The target was a glucuronosyltransferase from Meloidogyne.

Target sequence: MSNIDHFSNNAAADCSYMSPPDLNLEILDSIHGELKKYFEIAKDYHLIQALCLQQYQVCINELRYYPLYPIFQLIGCKHIVATSNMPLESIYYYYLGLLPNIIHNGIPVVLRRKPNKHGETSSSNNPHELAVSQRKKEIKKFDIFFKQIGENMKIEEKYFKNIIKYVIRFIFVNTQFLIDFEAMSDILIDQEKIINIGGIAIQQNNQALNGQEANIFNFASQNDKQIIFVSFGTMITSQHLTDIQIYNLVKNFSQSNYLFIWAIEDVEYKIFSILDNYNRTNNIFIFNRVDQKAILAHSLTILFISHCGINSSIEAVKYGKPLLCVPFIADQFYNSQALASREVAGIVDKDDNFENLEQYISYAIR

Starting minibinder sequence: MPPRRVPLSRDTREYLDAVIDLLEDQIADGNMTDAQINRFVDNQVAYIERLLRRGGNLTPDSREFLRDRIAALRRLRR

All structures and effects described here came from computational prediction, and none was confirmed by experiment.

The first variant changed binder glutamine 26 to methionine, in helix 1, and was predicted to be harmless but no improvement. Gln26 had hydrogen-bonded to the backbone of target Tyr94 while resting against Tyr94 and Pro100. Methionine gave up that bond and added contact with target Gly97 and Leu99, so broader nonpolar contact may have offset the loss. The starting design remained the incumbent.

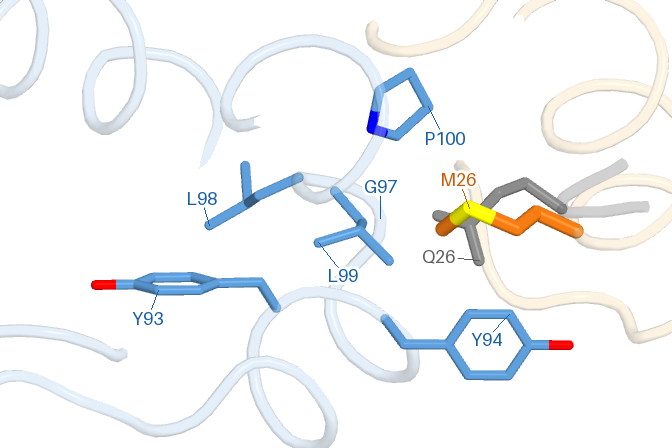
Binder glutamine 26 (gray) to methionine (orange), with target residues including Tyr94, Gly97, Leu99 and Pro100 in blue. Here and below, any dashes link polar atoms that lie close in one sampled model; a bond that most other predictions lack is treated as absent in the text.

Changing glutamate 14 to isoleucine, in binder helix 1, was predicted to be harmful, and the substitution was dropped. Glu14 had only grazed target Thr121 and Ser122, and isoleucine found no stable partner. Neighbouring binder Tyr15 lost its contact and backbone hydrogen bond with Thr121, which suggested an indirect cost.

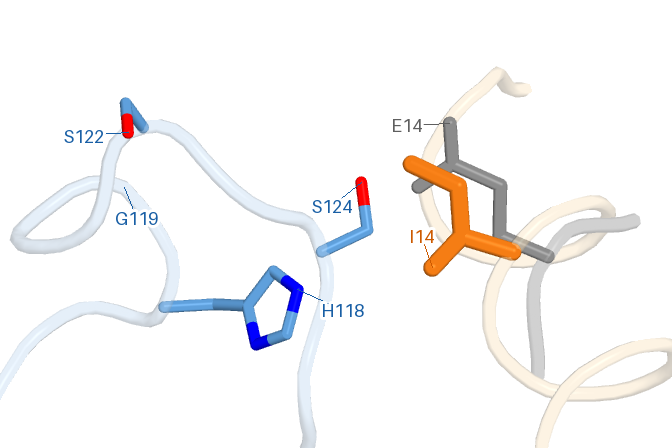
Binder glutamate 14 to isoleucine, with target His118, Gly119, Ser122 and Ser124.

The next variant combined leucine 22 to methionine in helix 1 with arginine 39 to tyrosine, phenylalanine 40 to asparagine and glutamine 44 to threonine in helix 2. It was predicted to be very harmful and was discarded. Met22 kept leucine's partners and also reached target Ile103 and Glu129. Helix 2, however, lost its salt bridge to target Asp190, its hydrogen bond to His104 and most of its contact with Pro100 and Asn101. Those losses plausibly outweighed the gains, although no single substitution could be blamed.

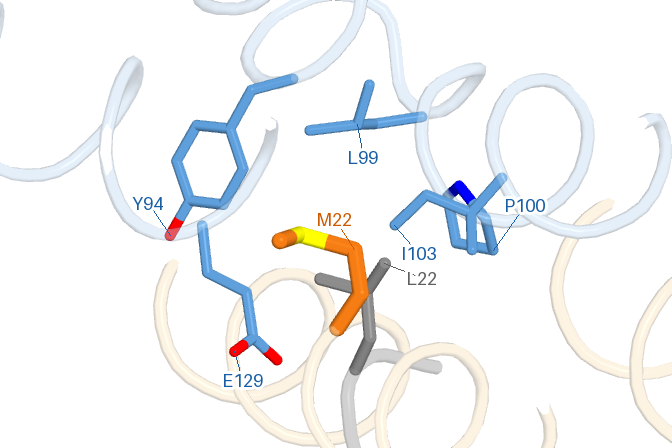
Binder leucine 22 to methionine, with target Tyr94, Leu99, Pro100, Ile103 and Glu129.

On its own, glutamine 44 to methionine was predicted to be helpful. The hydrogen bond from this helix 2 position to target His104 gave way to close side-chain contact with the same residue. A flexible, sulfur-containing chain can settle against an imidazole ring and costs less to remove from water than an amide, which may explain the gain. This variant became the incumbent.

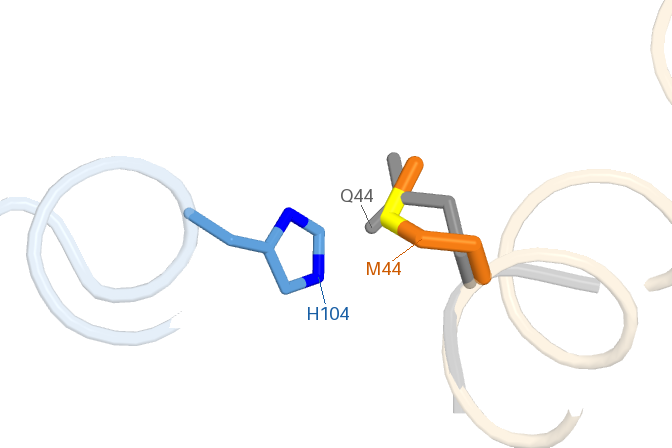
Binder glutamine 44 to methionine, with target His104.

For phenylalanine 40 to valine, one turn away in helix 2, the predicted effect was very harmful. Valine still touched target Pro100 and Asn101, so the partners alone did not explain the drop. An aromatic ring probably covered the proline more fully than a short branched chain could, consistent with the poor result of the earlier variant containing Asn40. The binder kept Phe40.

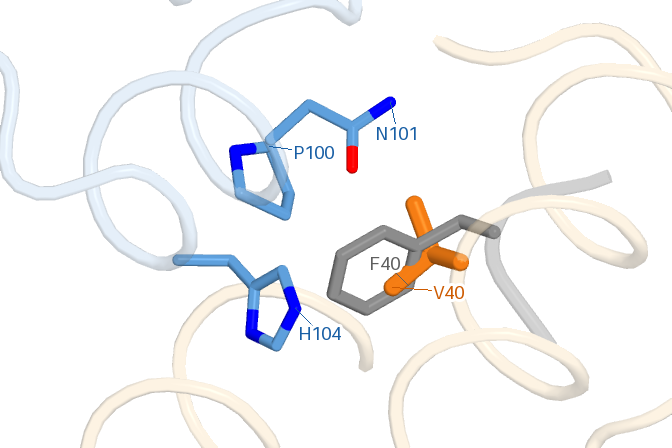
Binder phenylalanine 40 to valine, with target Pro100, Asn101 and His104.

At the end of helix 1, aspartate 29 to glutamate was predicted to be helpful. The residue kept its backbone hydrogen bond to target Lys161 and added a salt bridge to that lysine, presumably through its longer reach. It lost its hydrogen bond to target Tyr94, but binder Asp25 now supplied one. Glu29 joined Met44 in the incumbent.

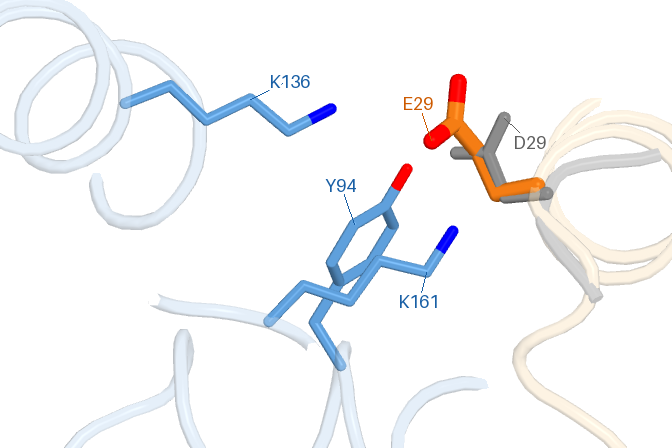
Binder aspartate 29 to glutamate, with target Tyr94, Lys136 and Lys161.

Glutamate 29 to aspartate was then combined with three helix 2 substitutions: glutamine 36 to glutamate, arginine 39 to glutamate and methionine 44 to leucine. Together they were predicted to be very harmful, and none was kept. The binder could not be placed reliably, so its new contacts were unknown. In the incumbent, Gln36 and Arg39 had both engaged target Asp190. Acids at these positions might have been repelled by that aspartate, but this could not be separated from the changes facing target Lys161 and His104.

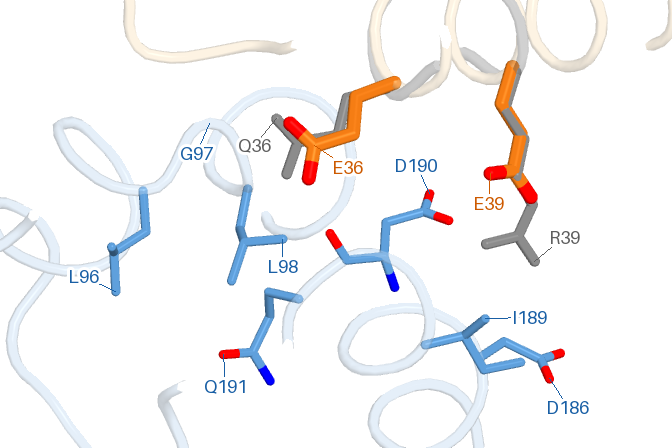
Binder glutamine 36 to glutamate and arginine 39 to glutamate, overlaid on the incumbent's pose, with target residues including Leu96, Asp186 and Asp190.

Another variant altered helix 1 with glutamate 14 to asparagine, tyrosine 15 to histidine, alanine 18 to leucine and aspartate 25 to glutamate. The set was predicted to be helpful. Asn14 made no lasting contact, while His15 preserved the hydrogen bond to target His104 and also met Ile103. Leu18 lay against target Asn126 and Glu129, where alanine had hardly reached the surface. Glu25 kept the bond to target Tyr94 and added a salt bridge to Lys136.

Binder Glu29 also engaged Tyr94 and Lys136, giving up its salt bridge to target Lys161, and binder Gly30 lost a backbone bond to target Lys165. Fuller coverage and new charge pairing could both have contributed. All four substitutions were carried into the incumbent.

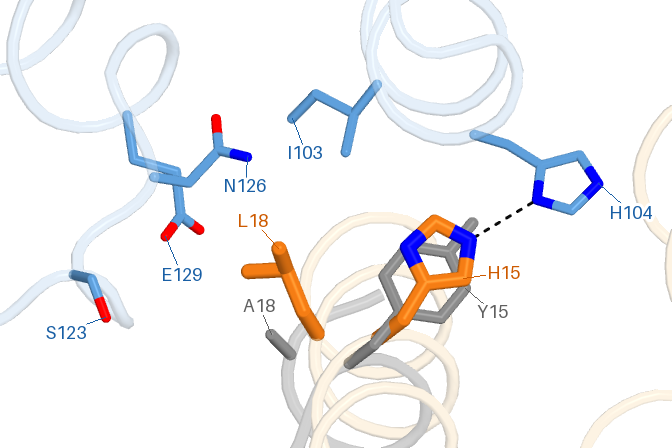
Binder tyrosine 15 to histidine and alanine 18 to leucine, with target Ile103, His104, Ser123, Asn126 and Glu129.

Leucine 22 to glycine, midway along helix 1, came out as harmful in the prediction. Leucine had nestled among target Tyr94, Leu99 and Pro100, whereas glycine only brushed Pro100. Binder Glu25 also lost its salt bridge, and Glu29 its hydrogen bond to Tyr94. Removing the side chain likely left a hydrophobic patch uncovered and may have loosened the helix. Leu22 stayed.

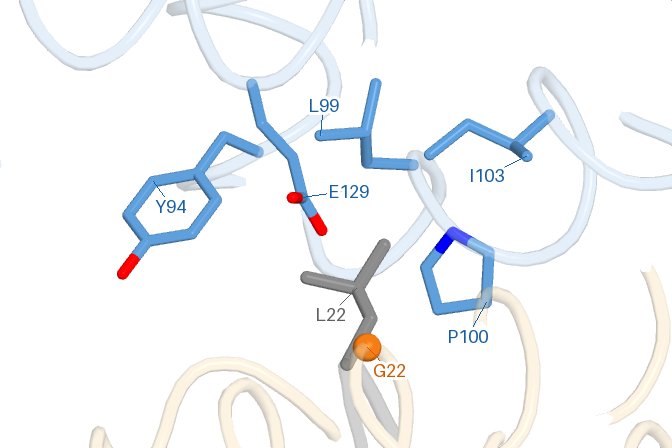
Binder leucine 22 to glycine, with target residues including Tyr94, Leu99 and Pro100.

Returning glutamate 25 to aspartate was predicted to be neutral. The shorter acid still hydrogen-bonded to target Tyr94 but no longer paired with Lys136. Binder Glu29 left both of those residues and regained its salt bridge to target Lys161. The two arrangements appeared roughly equivalent, implying that Glu25 was not essential to the earlier combined gain. The incumbent kept Glu25.

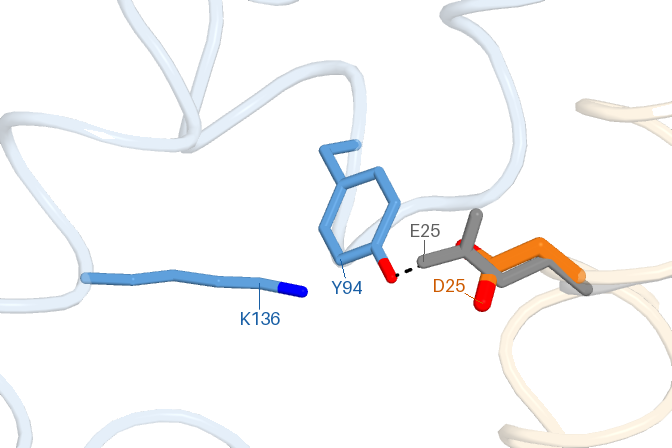
Binder glutamate 25 to aspartate, with target Tyr94 and Lys136.

In helix 2, arginine 39 to proline was predicted to be harmless, with no gain. The salt bridge to target Asp190 disappeared and nothing replaced it. That pair evidently contributed little, as is common for salt bridges exposed to water. The contacts did not explain why proline, usually disruptive in a helix, was tolerated. Arg39 was retained.

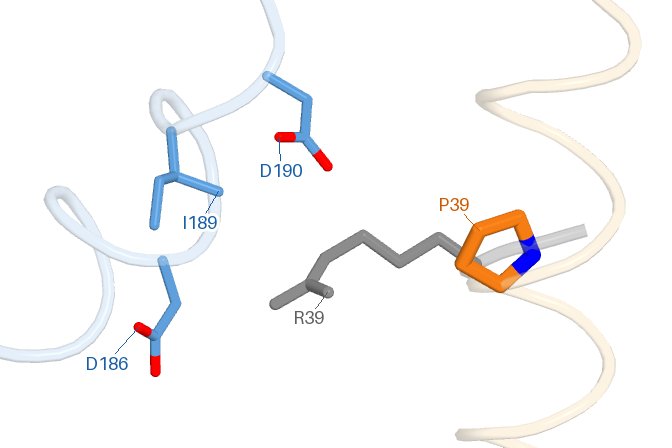
Binder arginine 39 to proline, with target Asp186, Ile189 and Asp190.

Valine 19 to leucine and glutamine 26 to serine in helix 1, glycine 30 to aspartate in the loop, and glutamine 36 to leucine in helix 2 were jointly predicted to be harmful. Leu19 extended its contact from target His104 to Pro100 and Ile103, and the backbone of Asp30 bonded to target Lys165. However, Ser26 lost the hydrogen bond to the target backbone at Tyr94, and Leu36 traded the one at Leu96 for contact with Leu98. Binder Glu29 also let go of target Tyr94 and Lys136. Unlike methionine earlier, serine offered little nonpolar surface in exchange for the bond at position 26, which may have been part of the cost. The incumbent was unchanged.

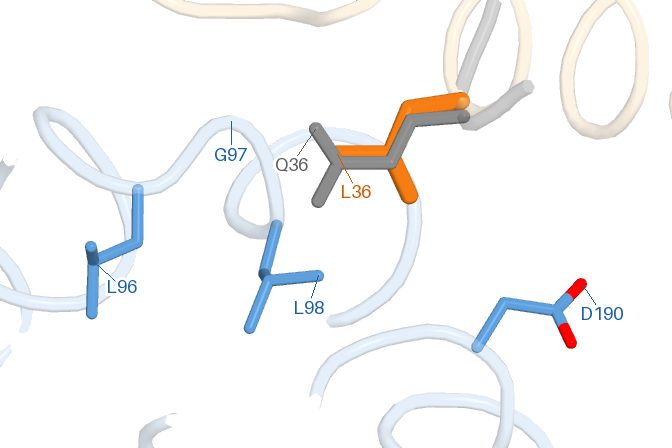
Binder glutamine 36 to leucine, with target Leu96, Gly97, Leu98 and Asp190.

The loop substitution methionine 32 to histidine was predicted to be very harmful and was rejected. Methionine had lain against target Gly97, while histidine left that spot and only skimmed target Lys165. Binder Asn31 lost its backbone bond to Lys165, although Gly30 gained one. Glycine leaves the target's main chain accessible, and a slender nonpolar side chain probably fitted there better than a rigid polar ring.

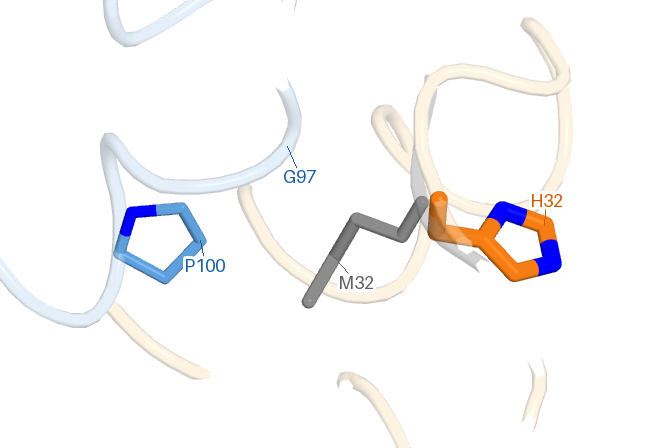
Binder methionine 32 to histidine, with target Gly97 and Pro100.

In the same loop, glycine 30 to glutamine had a neutral predicted effect. Both residues made only glancing contact with target Lys161 and Lys165, so the added side chain apparently found nothing useful to do. The incumbent kept Gly30.

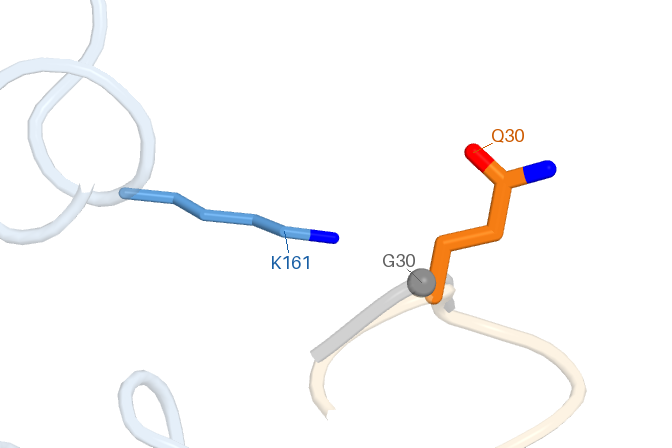
Binder glycine 30 to glutamine, with target Lys161.

Changing leucine 22 to phenylalanine was predicted to be very harmful. The ring met target Ile103 and Glu129 in place of Tyr94, Leu99 and Pro100. Binder Leu18 lost contact with Glu129, and Glu25 lost its salt bridge to target Lys136. Taken with the glycine result, this suggested a site that needed a particular size and shape as well as hydrophobicity. Leucine was kept.

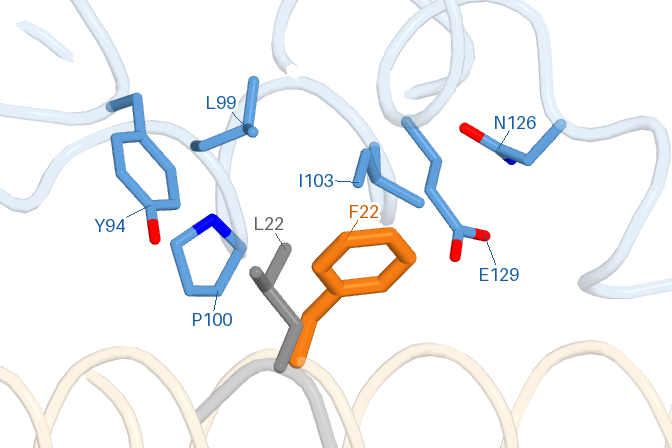
Binder leucine 22 to phenylalanine, with target Tyr94, Leu99, Pro100, Ile103, Asn126 and Glu129.

The best design overall carried Asn14, His15, Leu18, Glu25, Glu29 and Met44. It was predicted to be far better than the start, and its interface was modelled with confidence.

Final sequence: MPPRRVPLSRDTRNHLDLVIDLLEEQIAEGNMTDAQINRFVDNMVAYIERLLRRGGNLTPDSREFLRDRIAALRRLRR

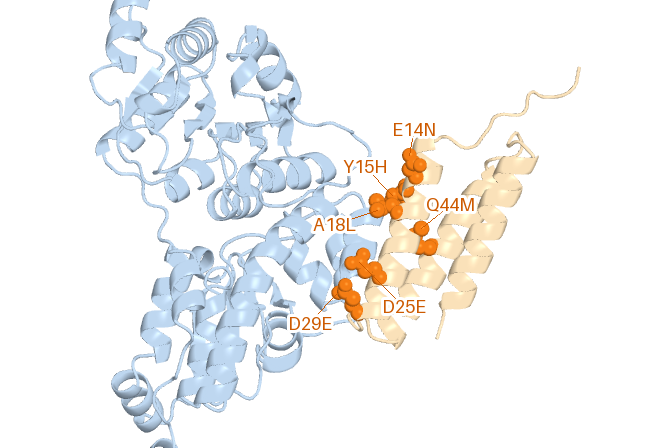
The whole final complex, with the target in pale blue, the binder in pale orange and side chains differing from the start as orange spheres.

Overall, the predictions favored a binder that covered the target from Tyr94 to His104 with well-fitted nonpolar side chains. Single substitutions supported leucine at binder position 22 against Tyr94, Leu99 and Pro100, methionine at 32 against Gly97, phenylalanine at 40 over Pro100 and Asn101, and methionine at 44 beside His104. Around this core they favored glutamate at 29, within reach of target Lys136 or Lys161, and accepted either acid at 25. Binder His15 and Leu18 were supported only as part of a group. Binder Gln26 and Gln36 bonded to the target backbone, though methionine served equally at 26, and positions 30 and 39 tolerated the single substitutions tried.

The predictions disfavored glycine or phenylalanine at binder position 22, a small side chain at 40, histidine at 32 and isoleucine at 14. With less certainty, because the evidence came from combined substitutions, they also argued against placing acids near target Asp190 and against giving up the backbone bonds from 26 and 36 together.